The target was a bacterial XRE family transcriptional regulator.

Target sequence: MSVSYKKLWIHLIEKNMKRTDLIKLTGITSNTLANMGKDEYISMKNLERICKAMNLTPSDILEFVED

Starting nanobody, numbered sequentially along the chain: QVQLVESGGGSVQAGGSLRLSCAASGNTRNIRIMGWFRQAPGKEREGVAALETRSGSTYYADSVKGRFTVSLDNAKNTVYLQMNSLKPEDTALYYCAAFAMFAADDSDDEDWDFYWGQGTQVTVSA

Predicted starting complex, target first:
């Protein structure tokens, strides 16, 4: 079982939101975002930050995928 | 740099079908998402269908599920959108887009990129 953040990337494309804009808006670190780009897990706190800042639910951001 | 060229748009009556193509050229190795976005007059741009290039996993907006199919020909670096059972509300300018993410680093430079085609018009008459 692993995680995909493709839904988040699609939202960023829709909004033309760059890496720096996302960091500023959400307060997540560059290292957290790099880990997400590698399809790695993030803390629930960081998930909350993204959800609140972007007015999204967790299901709008991630999905779990089978290996 | 990546260049995206769309084709296949046009006019069709409701219930009809169209197939869009988007060819990518240039430095395509870091593209993580390829897909289709659309914008109708007076509306915000919305994602229609996309796929993650590494896994082949697909995304569809709820409004197009069951009617549209996105696919990728890796040999040609070409993404397709098969649009069936078209409705007047599908009328929009359709853009191909690609999301490129470079190798991870901790710098605060902006090293991911969005690439957009020029758009191809799809018009569905009642």
């Amino acid at each position: 079982m692993s995680v995909s953040y493709k839904k988040l990337w699609i939202h960023l494309i829709e909004k033309n939101m760059k890496r720096t804009d996302l960091i500023k808006l959400t307060g997540i670190t560059s290292n957290t975002l790099a880990n997400m780009g590698k399809d790695e897990y993030i803390s629930m706190k960081n998930l909350e930050r993204i959800c609140k800042a972007m007015n999204l639910t967790p299901s709008d951001i991630l999905e779990f995928v089978e290996d | 740099q990546v260049q995206l060229v769309e084709s296949g748009g046009g006019s069709v009556q409701a219930g009809g079908s169209l197939r869009l193509s988007c060819a990518a050229s240039g430095n395509t190795r870091n593209i993580r998402i390829m897909g289709w976005f659309r914008q109708a007059p007076g509306k915000e741009r919305e994602g229609v269908a996309a796929l993650e290039t590494r896994s082949g996993s697909t995304y569809y907006a709820d409004s197009v599920k069951g009617r549209f199919t996105v696919s990728l020909d890796n040999a040609k670096n070409t993404v397709y959108l098969q649009m069936n059972s078209l409705k007047p509300e599908d009328t929009a300018l359709y853009y191909c887009a690609a999301f490129a993410m470079f190798a991870a680093d901790d710098s605060d430079d902006e090293d991911w990129d969005f690439y957009w085609g020029q758009g191809t018009q799809v018009t569905v008459s009642a």

All structures and binding effects described here were computed rather than measured.

The first design changed binder Phe99 to Ile, Asp106 to Glu and Asp111 to Ala, and predicted affinity fell far below that of the starting nanobody. In CDR3, Phe99 had rested on target Trp9 and Ile13, while the aspartates made little or no contact. Losing the ring may have loosened that packing, but no reliable pose emerged to show it.

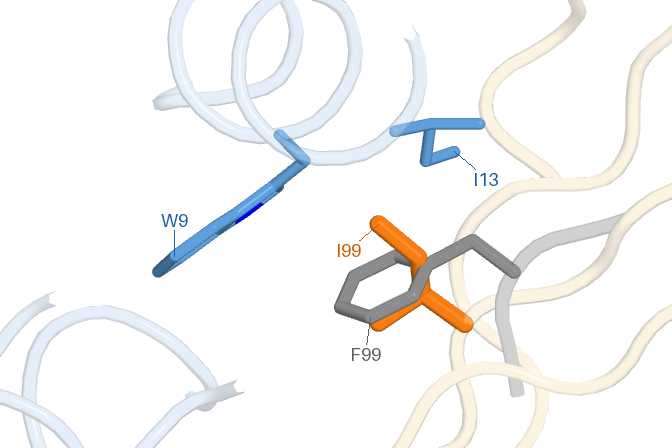
Phe99 to Ile, with the old side chain gray, the new one orange, and target Trp9 and Ile13 blue. Throughout, dashed lines are the polar contacts of just the one model drawn; the text goes by what most predictions agree on, which may be fewer bonds.

Arg54 to Trp, Ser57 to Val and Phe99 to Trp sent modelled binding far down against the running best, still the starting sequence. The variant could not be placed with confidence. Valine lacks the hydroxyl with which Ser57 had hydrogen-bonded to target Lys6, and tryptophan at 99 may have crowded the target helix.

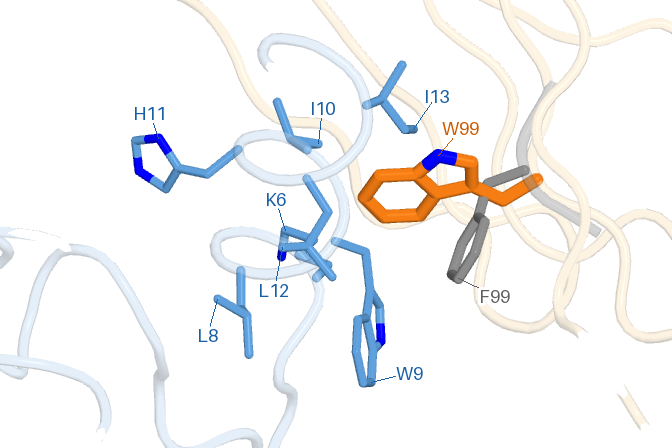
Phe99 to Trp, laid onto the earlier pose, near target Trp9, Leu12 and Ile13.

With Ile33 to Val and Phe114 to His, expected affinity was severely compromised. Ile33 in CDR1 had touched target Lys6, Trp9 and Ile13, and Phe114 in CDR3 had covered target Leu12, Ile13, Asn16 and Met17. Both edits reduced hydrophobic surface, a plausible reason why no convincing complex was found.

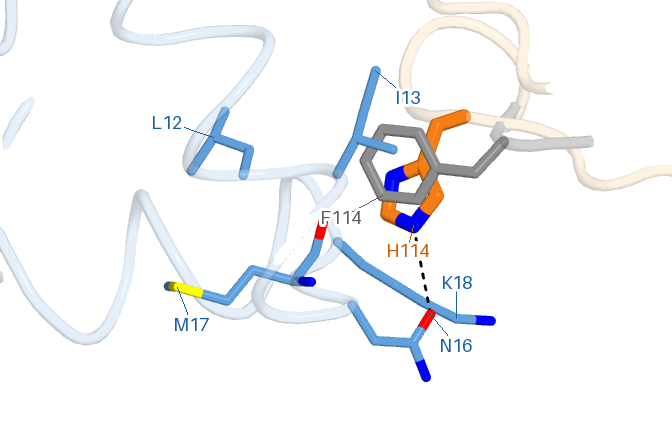
Phe114 to His beside target Leu12, Ile13, Asn16 and Met17.

Predicted binding under Ala50 to Lys and Tyr59 to Lys was greatly impaired. Both CDR2 residues had lain against target Ile10. The new pose was uncertain, but two positive charges probably suited neither that hydrocarbon side chain nor the target's nearby Lys6 and Lys7.

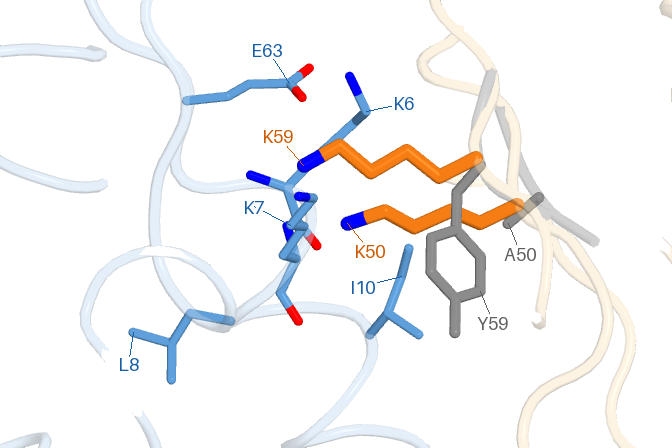
Ala50 to Lys and Tyr59 to Lys, laid onto the earlier pose, near target Lys6, Lys7 and Ile10.

The design with Thr58 to Glu and Phe99 to Met had higher computed affinity and became the running best. Met99 kept the contacts with target Trp9 and Ile13, position 58 still only grazed target Lys6, and binder Met101 came off target Gly37. Flexible methionine may have fitted the helix more comfortably than a ring, though the contacts did not explain the gain or assign it to either edit.

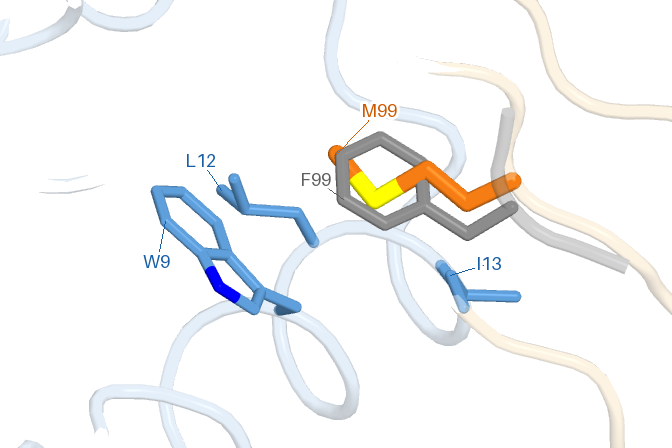
Phe99 to Met with target Trp9, Leu12 and Ile13.

After Ser57 to Leu, Tyr59 to Val and Asp109 to Met, predicted affinity was much diminished versus the new running best. Leu57 reached target Lys6 and Val65 but gave up the serine's hydrogen bond to Lys6. Val59 touched target Lys6 and Ile10, and position 109 stayed peripheral. Framework Arg45 also lost its bond to the target's Glu14 backbone, so the added packing apparently did not repay the polar losses.

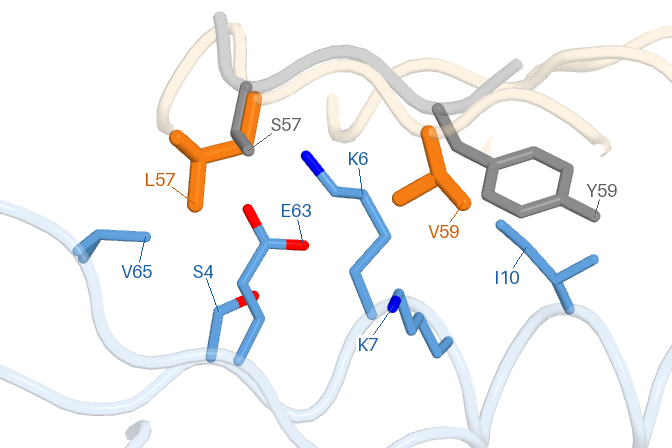
Ser57 to Leu and Tyr59 to Val near target Lys6, Ile10 and Val65.

Ile33 to Phe, Met99 to Leu and Met101 to Leu brought modelled binding down. Phe33 gained target Lys6 and Ile10, but both it and Leu99 let go of target Ile13, while position 101 moved from target Trp9 to Gly37. Uncovering Ile13 may have mattered, as may hydrogen bonds lost elsewhere to target Glu14 and Arg19.

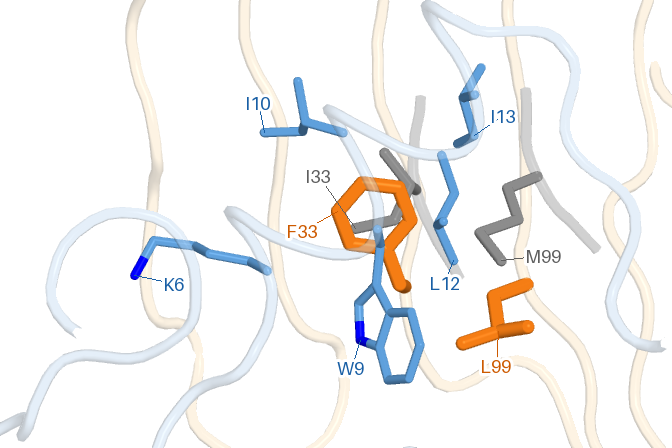
Ile33 to Phe and Met99 to Leu around target Lys6, Trp9, Ile10 and Ile13.

For Met99 to Ala with Asp111 to Ala, expected affinity was badly compromised, and no dependable pose remained. Asp111 had only brushed target Arg19, whereas Met99 had spanned target Trp9 and Ile13. A methyl group there would probably leave a cavity, although the two edits were not separated.

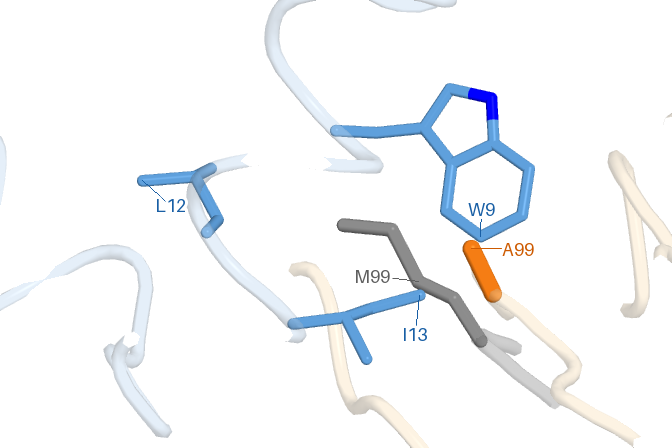
Met99 to Ala facing target Trp9, Leu12 and Ile13.

Computed binding under Ala50 to Glu, Tyr59 to His and Phe114 to Ala was heavily impaired. The first two edits made the partners of target Ile10 more polar, and the third removed the ring over target Leu12 and Ile13. Two hydrophobic patches presumably suffered at once, though there was no trustworthy complex to inspect.

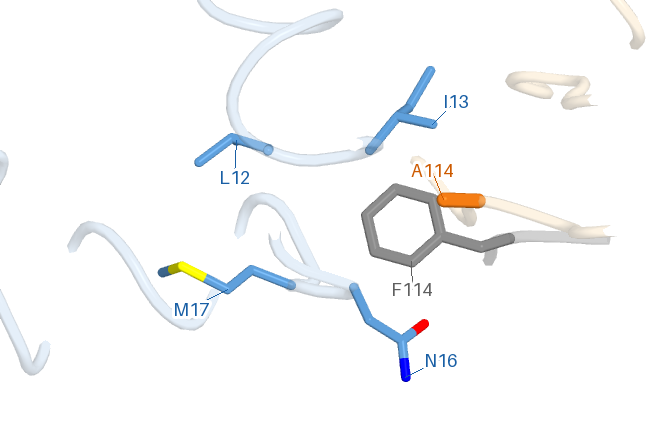
Phe114 to Ala with target Leu12, Ile13, Asn16 and Met17.

The design carrying Glu58 to Asp, Tyr59 to Phe and Met99 to Leu had lower predicted affinity than the running best. Local contacts offered little explanation: Phe59 still met target Ile10, Leu99 met target Trp9 and Ile13, and the Asp58 backbone bonded to target Lys6. Farther away, binder Arg45 lost its bond to target Glu14, and binder Trp112 its hold on target Met17 and Lys18.

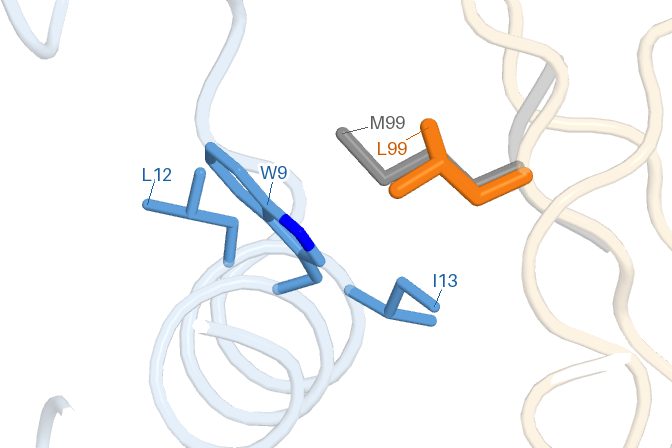
Met99 to Leu beside target Trp9, Leu12 and Ile13.

With Met101 to Trp and Asp108 to Gln, modelled affinity improved, and both edits entered the running best. Trp101 kept target Trp9 and added Gly37. Asp108 had lacked a steady partner, but Gln108 lay against target Ala34 and hydrogen-bonded to target Asn31 and, through its own backbone, Arg19. Binder Asp111 also engaged target Lys18 and Arg19, suggesting that CDR3 had seated more closely, although binder Glu110 lost its bond to Arg19.

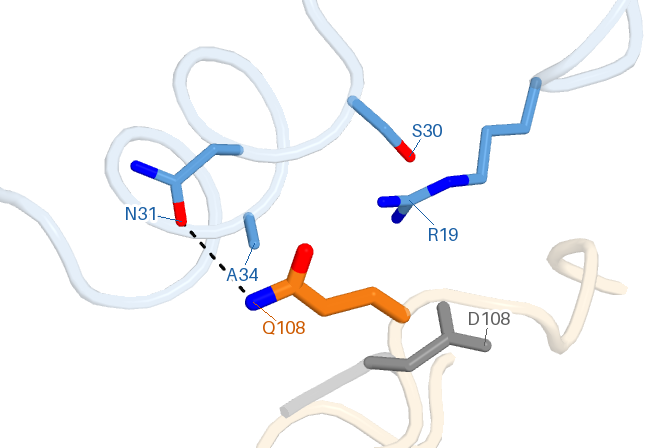
Asp108 to Gln among target Arg19, Ser30, Asn31 and Ala34.

Glu52 to Ile, Glu58 to Trp and Trp101 to Met moved predicted binding up, making this design the running best. Ile52 retained the packing against target Lys6 while removing a negative charge near target Asp39, which plausibly relieved repulsion. Position 58 bonded to Lys6 through its backbone as before, and the restored Met101 had no stable contact. Binder Asp111 and Trp116 gained hydrogen bonds to target Thr20 and Asn16, respectively, while some contacts with target Trp9, Ile10 and Gly37 lapsed. No single edit could be credited.

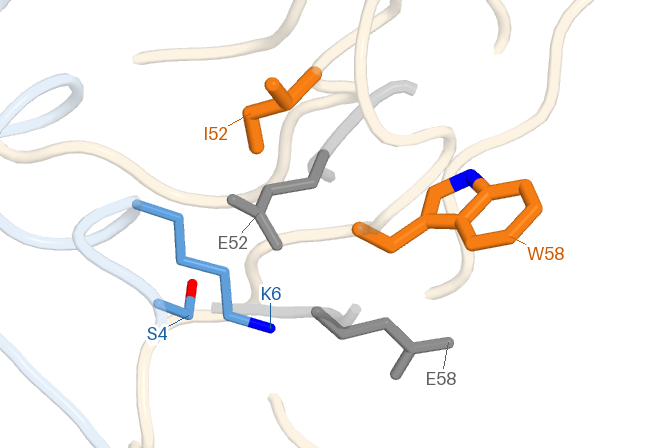
Glu52 to Ile and Glu58 to Trp near target Ser4 and Lys6.

Ile33 to Trp, Glu110 to Asp and Phe114 to Asn left expected affinity severely compromised, with no credible pose. Glu110 had scarcely reached target Arg19, but Ile33 and Phe114 had both pressed on target Ile13. Tryptophan may have been too bulky at 33, and asparagine too small and polar at 114.

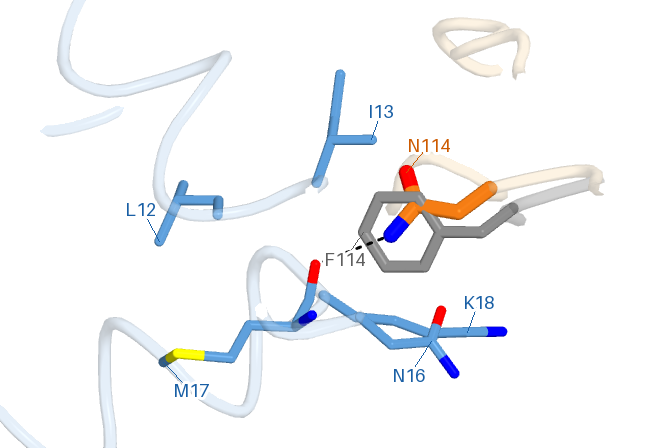
Phe114 to Asn near target Ile13, Asn16, Met17 and Lys18.

Modelled binding under Trp112 to Asp and Phe114 to Tyr was greatly impaired. Trp112 had nestled among target Leu12, Lys18, Arg19 and Leu33, whereas aspartate merely skimmed the two basic residues despite its complementary charge. Tyr114 kept most of the old packing and added a hydrogen bond to the target's Met17 backbone, so the missing indole seemed the likelier cause.

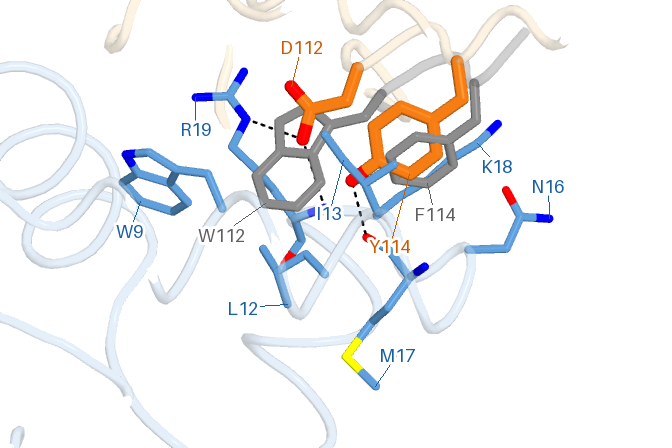
Trp112 to Asp and Phe114 to Tyr with target Leu12, Ile13, Met17, Lys18 and Arg19.

The design with Asp111 to Phe and Phe114 to Asn had lower computed affinity than the running best. Asp111 had packed against target Lys18 and Arg19 and hydrogen-bonded to Arg19 and Thr20, but phenylalanine hardly reached Arg19. Asn114 traded the ring's packing for hydrogen bonds to target Asn16 and Met17, apparently too little to cover the combined losses.

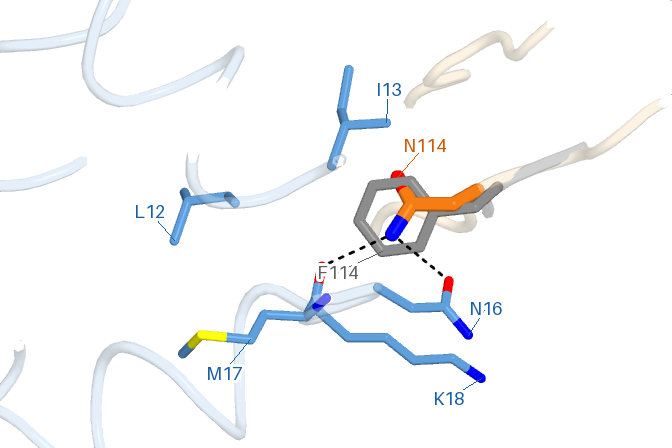
Phe114 to Asn alongside target Ile13, Asn16 and Met17.

After Ile52 to Thr, Asp105 to Ser and Asp111 to Asn, predicted affinity was sharply diminished. Thr52 largely withdrew from target Lys6, and position 105 remained without a steady partner. Asn111, though similar in shape to aspartate, lost the bonds to target Arg19 and Thr20, hinting that this site preferred a charged acceptor.

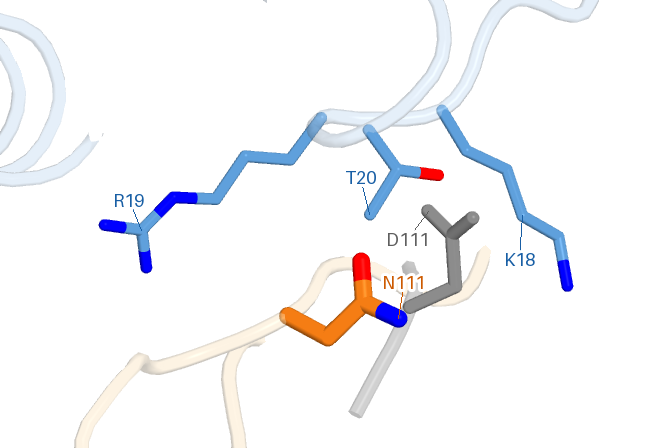
Asp111 to Asn beside target Lys18, Arg19 and Thr20.

The best design overall was the twelfth, which had a confidently modelled interface and was predicted to bind far better than the start. It carried Glu52 to Ile, Thr58 to Trp, Phe99 to Met and Asp108 to Gln, although the contacts first seen for Gln108 did not persist.

Final sequence: QVQLVESGGGSVQAGGSLRLSCAASGNTRNIRIMGWFRQAPGKEREGVAALITRSGSWYYADSVKGRFTVSLDNAKNTVYLQMNSLKPEDTALYYCAAMAMFAADDSQDEDWDFYWGQGTQVTVSA

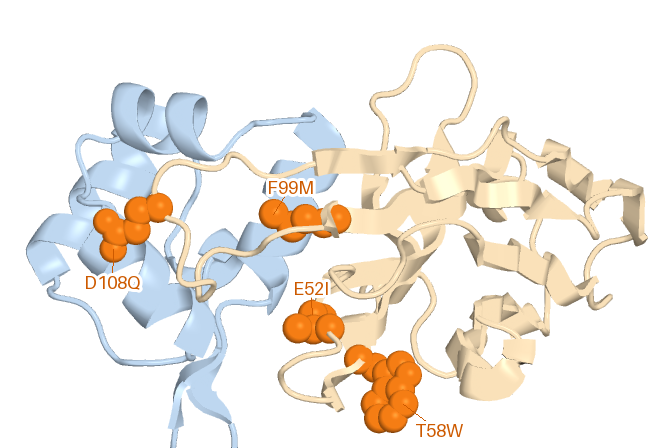
The whole final complex, with the target pale blue, the binder pale orange and side chains that differ from the start as orange spheres.

The predictions favored hydrophobic cover over target Trp9, Ile10 and Ile13, supplied by binder Ile33, Phe37, Tyr59, Met99, Phe102, Ala103 and Trp116. Designs with methionine at 99 fared best. Around target Leu12 and Asn16 through Thr20, the preference was for large aromatics at binder 112 and 114 and a hydrogen-bonding aspartate at 111. An uncharged, aliphatic residue at binder 52 seemed to suit the area by target Lys6 and Asp39, while framework Arg45 and Gly47 bonded to target Glu14. Because edits always came in groups, these assignments remained inferences. The changes to avoid appeared to be charges beside target Ile10, bulky rings at binder 33, small or polar replacements at 112 and 114, and loss of the carboxylate at 111.